# Side-chain swaps in an antibody against 5-hydroxyisourate hydrolase

How does an antibody grip a surface that mixes greasy side chains, charges and exposed backbone? Covering nonpolar atoms is generally favorable, but a polar group that loses its water needs a new partner. This site on bacterial 5-hydroxyisourate hydrolase poses that problem across its strands and loops. All structures and binding changes here are computed, not measured.

Target sequence: MGRLTTHILDTSHGGPAQSVDVRLFAIGDARELVASATTNEDGRTPRPLLDGELMVTGTYELEFDVGAYFRERGVQLAEPAFLGTVVIRFSVTGGENYHVPLLVSPWSYSTYRGS

Starting antibody Fv: VH: QVQLVQSGAEVKKPGASVKVSCKASGYTFTSSSINWMRQAPGQGLEWMGWIRPSNGDTTYADKFQGRVTFTLDTSISTAYMELSRLRSDDTAVYYCARRNFKISAGHGGLAIWGQGTLVTVSS VL: DVVMTQSPLSLPVTLGQPASISCRSSQSLLYNNWLTLLHWYLQKPGQSPQLLIYLASNRASGVPDRFSGSGSGTDFTLKISRVEAEDVGVYYCMQEYESPRTFGQGTKLEIK

Predicted structure:
């Protein structure tokens, strides 16, 4: 049991953010990539980023390539974009469920622990 | 030092149950899962399932569902495997092993194994 | 169940020569486009298994650099660049992609 999931909502257009590249890093002595996915039409990864025995207690970072997403939608962004890649550092306890969504616009974002 | 120490060998009759203990030391018992495997004489390794010590969650291989039970006594950092309705083909060495608690470089797979417990089932 | 198929099942090798062991899975072991949930173990005569390679290509702590793992998807290889006497035993691949976890049949390495 235990899974780590995410969901991206584009608050500037009022819907899910499709085709956003997402990366998950485990944080220890080094920062190491452990999962990579692209969001589907519902703004979700097709599979949990971590599941079952892979859901290990620790500190992680999520990266979201939101600048590329907004450019693909035709949003005019500065160069470099104010939000190119959003990074969220958080900690989990193995065996518990964590949903870490991203609410994002070109100029702001928020996250929280969902359910 | 990190180690898993298992209970001693057992001889059982068909139809009985056996309970093998696996005592952990040298690390925080609740930080990683305990997996159980067995190996019949002259045969390969067979996975039986795993238990998460932090919350007691279990997964059993379908082959053993209904006959195997994993339990814990966290006060003494010990995991148990109980196999019921024993048959002669349950004769094997039973192993517990600790999975590493990280899946990144330096931490993966079943890194620490117990010494094994021979269970002999004979009439 | 994911079937893991090793070859060869018996591998006599001359001391100091290379050795190669193949492991194939009945389906891809790639998790979330990054983690290949395939591990290799060595069981020396009379001992418990010991982890050699995790996540297809990473050497476990204390494992000499003459051991290397490679492969992705469904095809995996364990190589020993120069076999030493202490390498004798049975080598197992194991998938952690789904339940039940499954092992290959084992490859017995012997010095000829």
């Amino acid at each position: 049991m235990g899974r780590l999931t995410t969901h991206i909502l584009d608050t500037s257009h009022g819907g899910p953010a499709q085709s956003v590249d997402v990366r998950l890093f485990a944080i220890g002595d080094a920062r190491e990539l452990v999962a990579s996915a692209t969001t589907n039409e519902d703004g979700r990864t097709p599979r949990p980023l971590l599941d079952g025995e892979l859901m290990v207690t620790g500190t992680y970072e999520l990266e979201f390539d939101v600048g590329a997403y907004f450019r693909e939608r035709g949003v005019q962004l500065a160069e470099p974009a104010f939000l190119g890649t959003v990074v969220i550092r958080f900690s989990v306890t193995g065996g518990e469920n964590y949903h870490v969504p991203l609410l994002v616009s070109p100029w702001s974002y928020s996250t929280y622990r969902g359910s | 030092q990190v180690q898993l120490v298992q209970s001693g060998a057992e001889v059982k009759k068909p139809g009985a149950s056996v309970k093998v203990s696996c005592k952990a030391s040298g690390y925080t018992f609740t930080s990683s899962s305990i997996n159980w495997m067995r190996q019949a004489p002259g045969q390969g390794l067979e996975w039986m399932g795993w238990i998460r010590p932090s919350n007691g969650d279990t997964t059993y291989a379908d082959k053993f569902q209904g006959r195997v039970t994993f339990t814990l006594d966290t006060s003494i950092s010990t995991a148990y495997m109980e196999l019921s309705r024993l048959r002669s083909d349950d004769t094997a060495v039973y192993y517990c092993a600790r999975r590493n608690f990280k899946i990144s470089a330096g931490h993966g797979g079943l890194a620490i194994w117990g010494q094994g417990t021979l269970v002999t089932v004979s009439s | 169940d994911v079937v893991m198929t090793q070859s060869p099942l018996s591998l006599p090798v001359t001391l100091g020569q290379p050795a190669s062991i193949s492991c194939r899975s009945s389906q891809s072991l790639l998790y979330n486009n990054w983690l290949t949930l395939l591990h290799w173990y060595l069981q020396k005569p009379g001992q418990s298994p010991q982890l050699l390679i995790y996540l297809a290509s990473n050497r476990a702590s204390g494992v000499p650099d003459r051991f290397s793992g490679s492969g992705s998807g469904t095809d995996f290889t364990l190589k020993i660049s120069r076999v030493e006497a202490e390498d004798v035993g049975v080598y197992y691949c194991m998938q952690e992609y789904e339940s039940p976890r499954t092992f290959g049949q084992g490859t017995k390495l012997e010095i000829k």

HC and LC mark residues of the antibody's heavy and light chains, and unmarked residues belong to the target. Numbering is sequential along each chain and follows no antibody scheme. Each step alters the parent sequence, meaning the best design so far.

## Step 1: LC Y31V

Can a small, branched valine stand in for tyrosine in CDR-L1?

Prediction: Y31V ranks far lower and is dropped. LC Tyr31 rests against Arg47 and Leu54 and hydrogen-bonds to the backbone of Pro48 and Asp51. The variant has no reliable pose, plausibly because valine lacks both the reach and the hydroxyl.

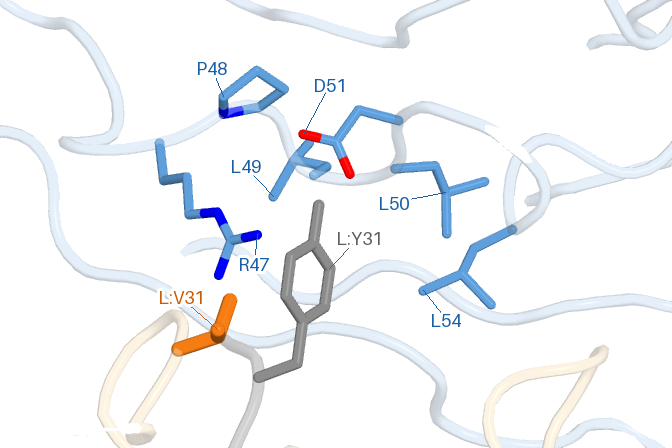
LC Y31V near Arg47, Pro48, Asp51 and Leu54, with the old side chain gray, the new one orange and target residues blue. Dashes in these pictures mark polar contacts in a single prediction; the discussion ignores those that don't recur across predictions.

## Step 2: HC N35R

What happens when a neutral CDR-H1 asparagine becomes a positive arginine?

Prediction: The calculation disfavors N35R, so asparagine stays. HC Asn35 hydrogen-bonds to Glu53, while the arginine variant cannot be placed with confidence. Opposite charges attract, but arginine may be too long for this spot.

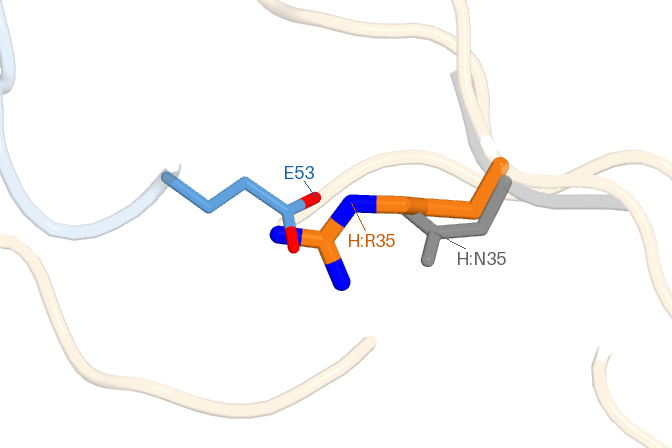
HC N35R near Glu53, with the variant laid onto the parent's pose.

## Step 3: HC S104V

Does it matter if this CDR-H3 serine becomes a nonpolar valine?

Prediction: S104V leaves predicted binding about the same, and the parent sequence keeps serine. HC Ser104 only grazes Ala26 and Glu32, and valine similarly brushes Asp29, Ala30 and Glu32. Neither seems engaged enough to contribute much in this pose.

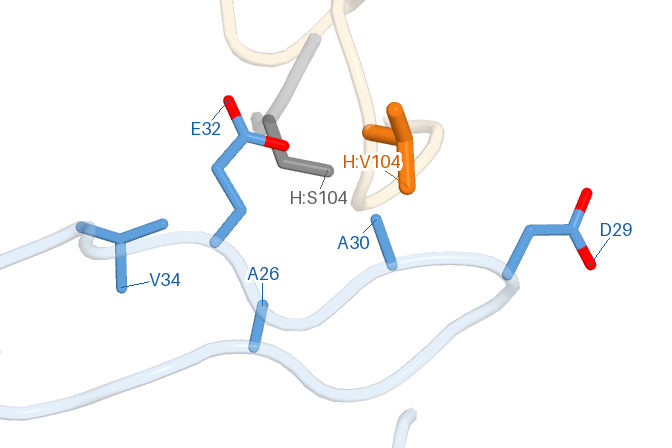
HC S104V near Ala26, Asp29, Ala30 and Glu32.

## Step 4: HC R99N

Can asparagine replace the arginine at the base of CDR-H3?

Prediction: With R99N, predicted binding is far weaker, and the swap is discarded. HC Arg99 lies against Glu53, whereas the variant's placement is uncertain. A short, neutral amide probably complements that glutamate less well than a long, positive side chain.

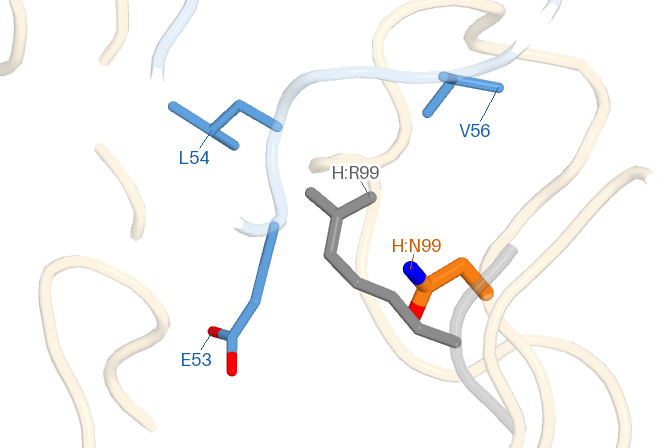
HC R99N near Glu53, Leu54 and Val56.

## Step 5: HC H107M

What follows from trading a CDR-H3 histidine for methionine?

Prediction: The predicted effect is positive, and H107M enters the parent sequence. HC His107 has no consistent contact with the target, but methionine settles against Val34, Leu50 and Leu54. Its flexible, nonpolar chain likely suits this greasy patch better than a polar ring does. Elsewhere, HC Asp57 gains a hydrogen bond to the Met1 backbone.

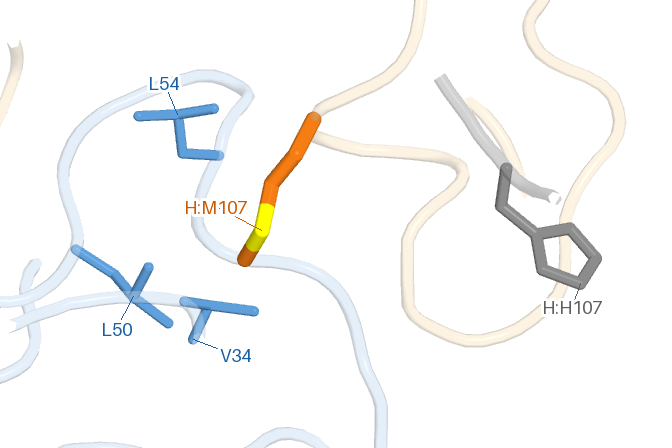
HC H107M near Val34, Leu50 and Leu54, with the old binder laid onto the new pose.

## Step 6: HC G106Y

How does the neighboring glycine respond to becoming tyrosine?

Prediction: G106Y ranks lower, so glycine remains. HC Gly106 hardly reaches Val56, while tyrosine presses against it, so the contacts do not explain the decline. Perhaps the loop depends on glycine's backbone freedom.

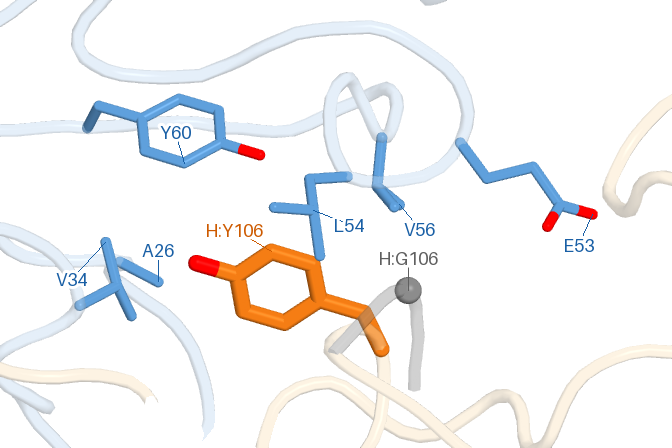
HC G106Y near Val34, Leu54, Val56 and Tyr60.

## Step 7: LC N32S

Is serine interchangeable with asparagine here in CDR-L1?

Prediction: N32S is strongly disfavored by the calculation and is set aside. LC Asn32 sits against Ala35, pairs backbone to backbone with Ser36, and hydrogen-bonds to the backbone of Pro48 and Leu49. Serine merely skims Ser36 and Arg47. LC Trp34 also loses its hydrogen bond to the Leu33 backbone and its packing against Val34, suggesting that the longer amide anchors the surrounding loop.

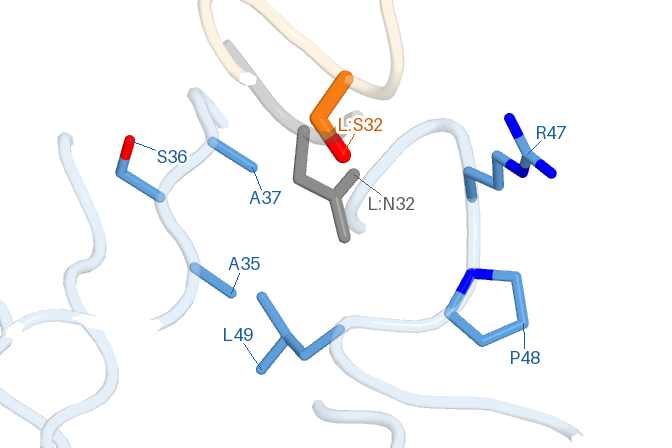
LC N32S near Ala35, Ser36, Arg47, Pro48 and Leu49.

## Step 8: LC Y31K

What if LC Tyr31 becomes a long, charged lysine?

Prediction: Y31K makes predicted binding weaker, and tyrosine is retained. In this parent, tyrosine contacts Arg47, Leu49 and Leu54 and hydrogen-bonds to the Pro48 backbone. Lysine keeps only Leu54 and adds a salt bridge to Asp51.

Other residues lose contacts too: LC Asn32 its hydrogen bond to the Pro48 backbone, LC Tyr97 its hydrogen bond to Arg47, and LC Leu37 its packing against Leu54. The new charge pair apparently cannot repay the loss of the ring and hydroxyl, which valine also lacks.

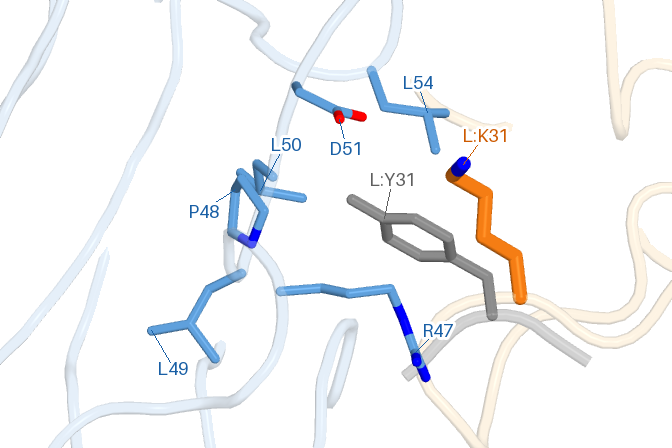
LC Y31K near Arg47, Pro48, Leu49, Asp51 and Leu54.

## Step 9: HC R52Y

Could tyrosine do the job of arginine in CDR-H2?

Prediction: R52Y has a large negative predicted effect and is not kept. HC Arg52 hydrogen-bonds to the backbone of Gly52 and Met55 and lies along Gly94 and Gly95. No dependable pose emerges with tyrosine. A rigid ring probably cannot serve backbone carbonyls as arginine's flexible, donor-rich side chain does.

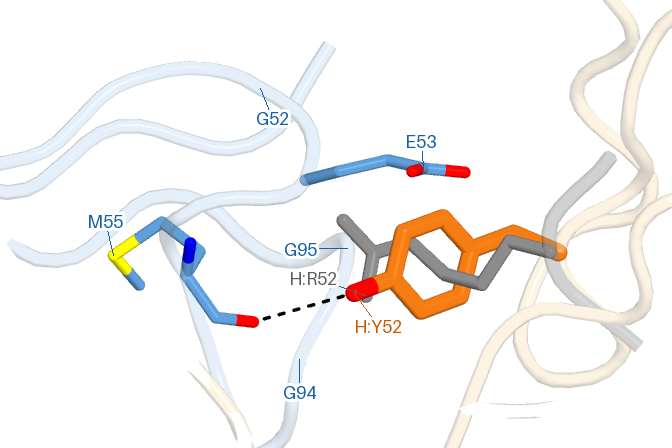
HC R52Y near Gly52, Met55, Gly94 and Gly95.

## Step 10: HC R99D

What does reversing the charge of HC Arg99 do?

Prediction: R99D ranks far lower, leaving the parent sequence unchanged. In this parent, arginine both touches Glu53 and forms a salt bridge with it. The variant's pose is unresolved, but aspartate would be expected to repel the glutamate. Since neutral asparagine also fares badly, losing arginine's length and charge may be damaging enough.

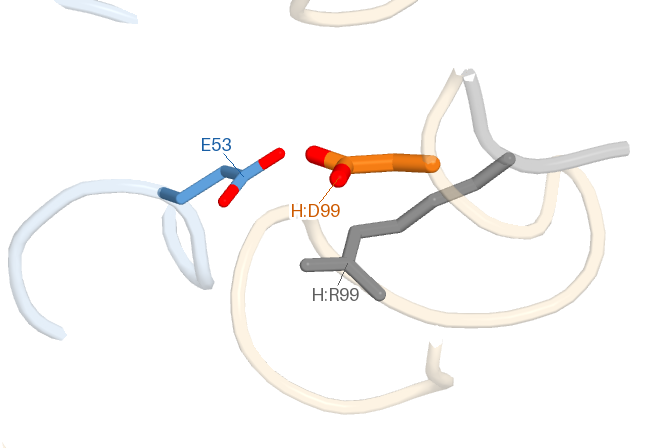
HC R99D near Glu53, with the variant laid onto the parent's pose.

## Step 11: HC R52F

How does phenylalanine, a ring with no hydroxyl, fare in place of HC Arg52?

Prediction: Predicted binding is much weaker with R52F, so arginine stays. The variant yields no trustworthy pose, and its ring cannot donate arginine's hydrogen bonds to the Gly52 and Met55 backbone. Taken with tyrosine, this suggests that aromatic bulk is a poor substitute here.

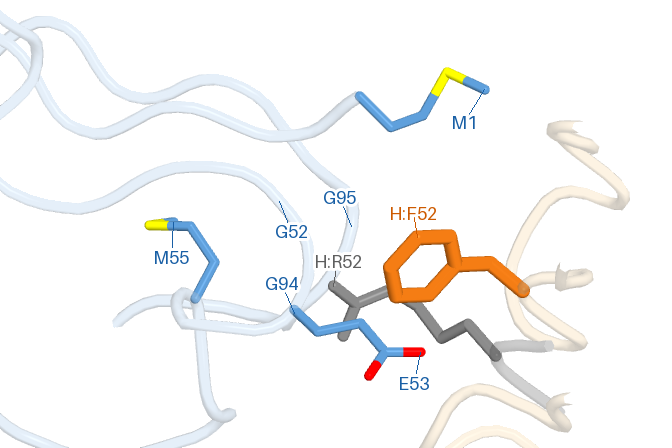
HC R52F near Gly52, Met55, Gly94 and Gly95.

## Step 12: HC S104V

What does this serine-to-valine swap do in the current parent sequence?

Prediction: S104V is strongly favored by the calculation and is carried forward. HC Ser104 only brushes Glu32, whereas valine packs against it. HC Ile103 gains contact with Val56 and Gly58, and HC Asn55 gains a hydrogen bond to the Gly95 backbone. Meanwhile, HC Arg52 loses its hydrogen bond to the Met55 backbone, and LC Arg101 its packing against Glu53.

The only sequence difference from step 3 is HC Met107. It may position CDR-H3 so that a branched valine can settle the loop against the target.

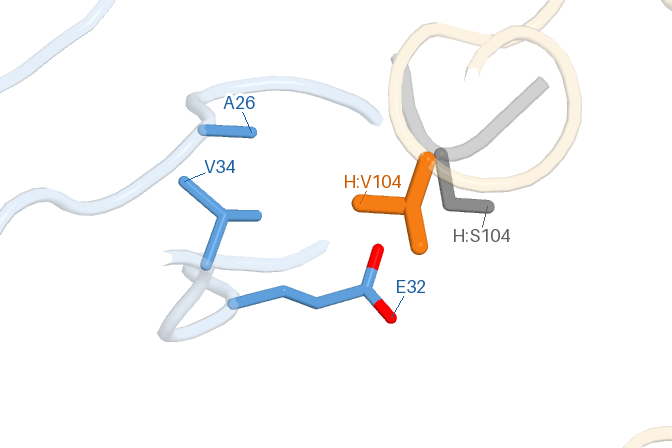
HC S104V near Ala26, Glu32 and Val34.

## Step 13: HC S33K

What comes of replacing a small CDR-H1 serine with lysine?

Prediction: The predicted effect of S33K is strongly negative, and serine remains. HC Ser33 nestles against Glu53 and hydrogen-bonds to it, while the lysine variant cannot be positioned reliably. As with HC N35R, fit seems to matter more than an added positive charge.

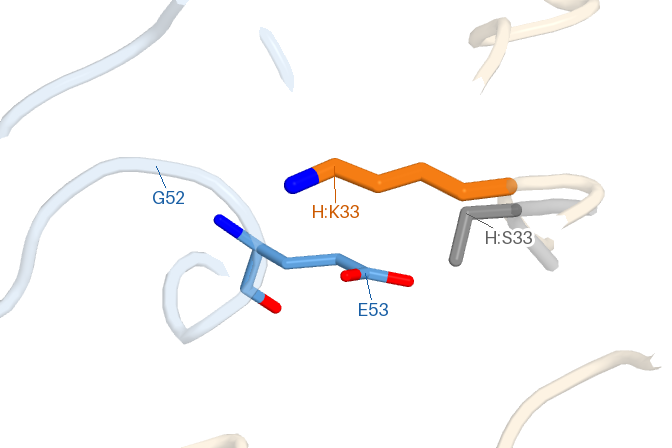
HC S33K near Gly52 and Glu53, with the variant laid onto the parent's pose.

## Step 14: LC W34V

Can valine take the place of a bulky CDR-L1 tryptophan?

Prediction: W34V ranks higher and is adopted. LC Trp34 contacts Leu33 and Val34 and hydrogen-bonds to the Leu33 backbone. Valine gives up that bond but lies along the target's Leu33, Val34, Ala35 and Ser36, although LC Asn33 stops packing against Ser36. The compact side chain may fit this strand more closely.

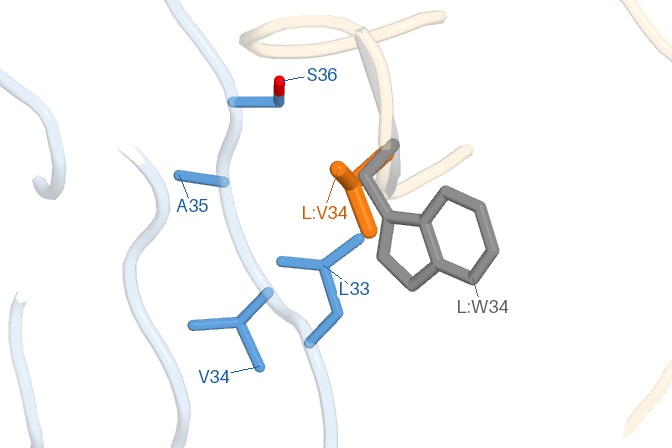
LC W34V near the target's Leu33, Val34, Ala35 and Ser36.

## HC H107M, HC S104V and LC W34V together

The best design of the series carries these swaps. It ranks far higher than the start, and its interface is predicted with confidence.

Final sequence: VH: QVQLVQSGAEVKKPGASVKVSCKASGYTFTSSSINWMRQAPGQGLEWMGWIRPSNGDTTYADKFQGRVTFTLDTSISTAYMELSRLRSDDTAVYYCARRNFKIVAGMGGLAIWGQGTLVTVSS VL: DVVMTQSPLSLPVTLGQPASISCRSSQSLLYNNVLTLLHWYLQKPGQSPQLLIYLASNRASGVPDRFSGSGSGTDFTLKISRVEAEDVGVYYCMQEYESPRTFGQGTKLEIK

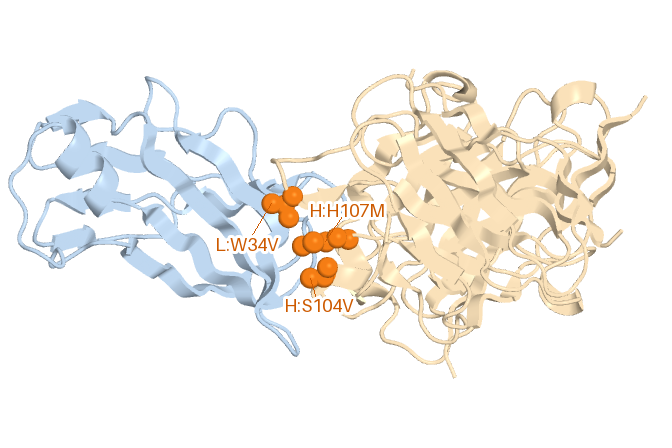
The final complex, with the target pale blue, the antibody pale orange, and HC Val104, HC Met107 and LC Val34 as orange spheres.

## What this target wants from a binder

Around Glu53, the predictions favor small hydrogen-bonding partners, HC Ser33 and HC Asn35, with salt bridges from HC Arg99 and the unvaried LC Arg101. For exposed target backbone, they favor polar groups with suitable reach: HC Arg52, LC Asn32 and LC Tyr31, whose ring also supplies packing.

Along the strands, they favor modest nonpolar side chains: HC Met107 on the patch around Val34 and Leu50, HC Val104 against Glu32 once that methionine is present, and LC Val34 along Leu33 to Ser36.

They disfavor long cations at HC 33 and 35, short neutral or acidic residues at HC 99, aromatic rings at HC 52 and 106, a shorter side chain at LC 32, and loss of the tyrosine at LC 31, even in exchange for a salt bridge.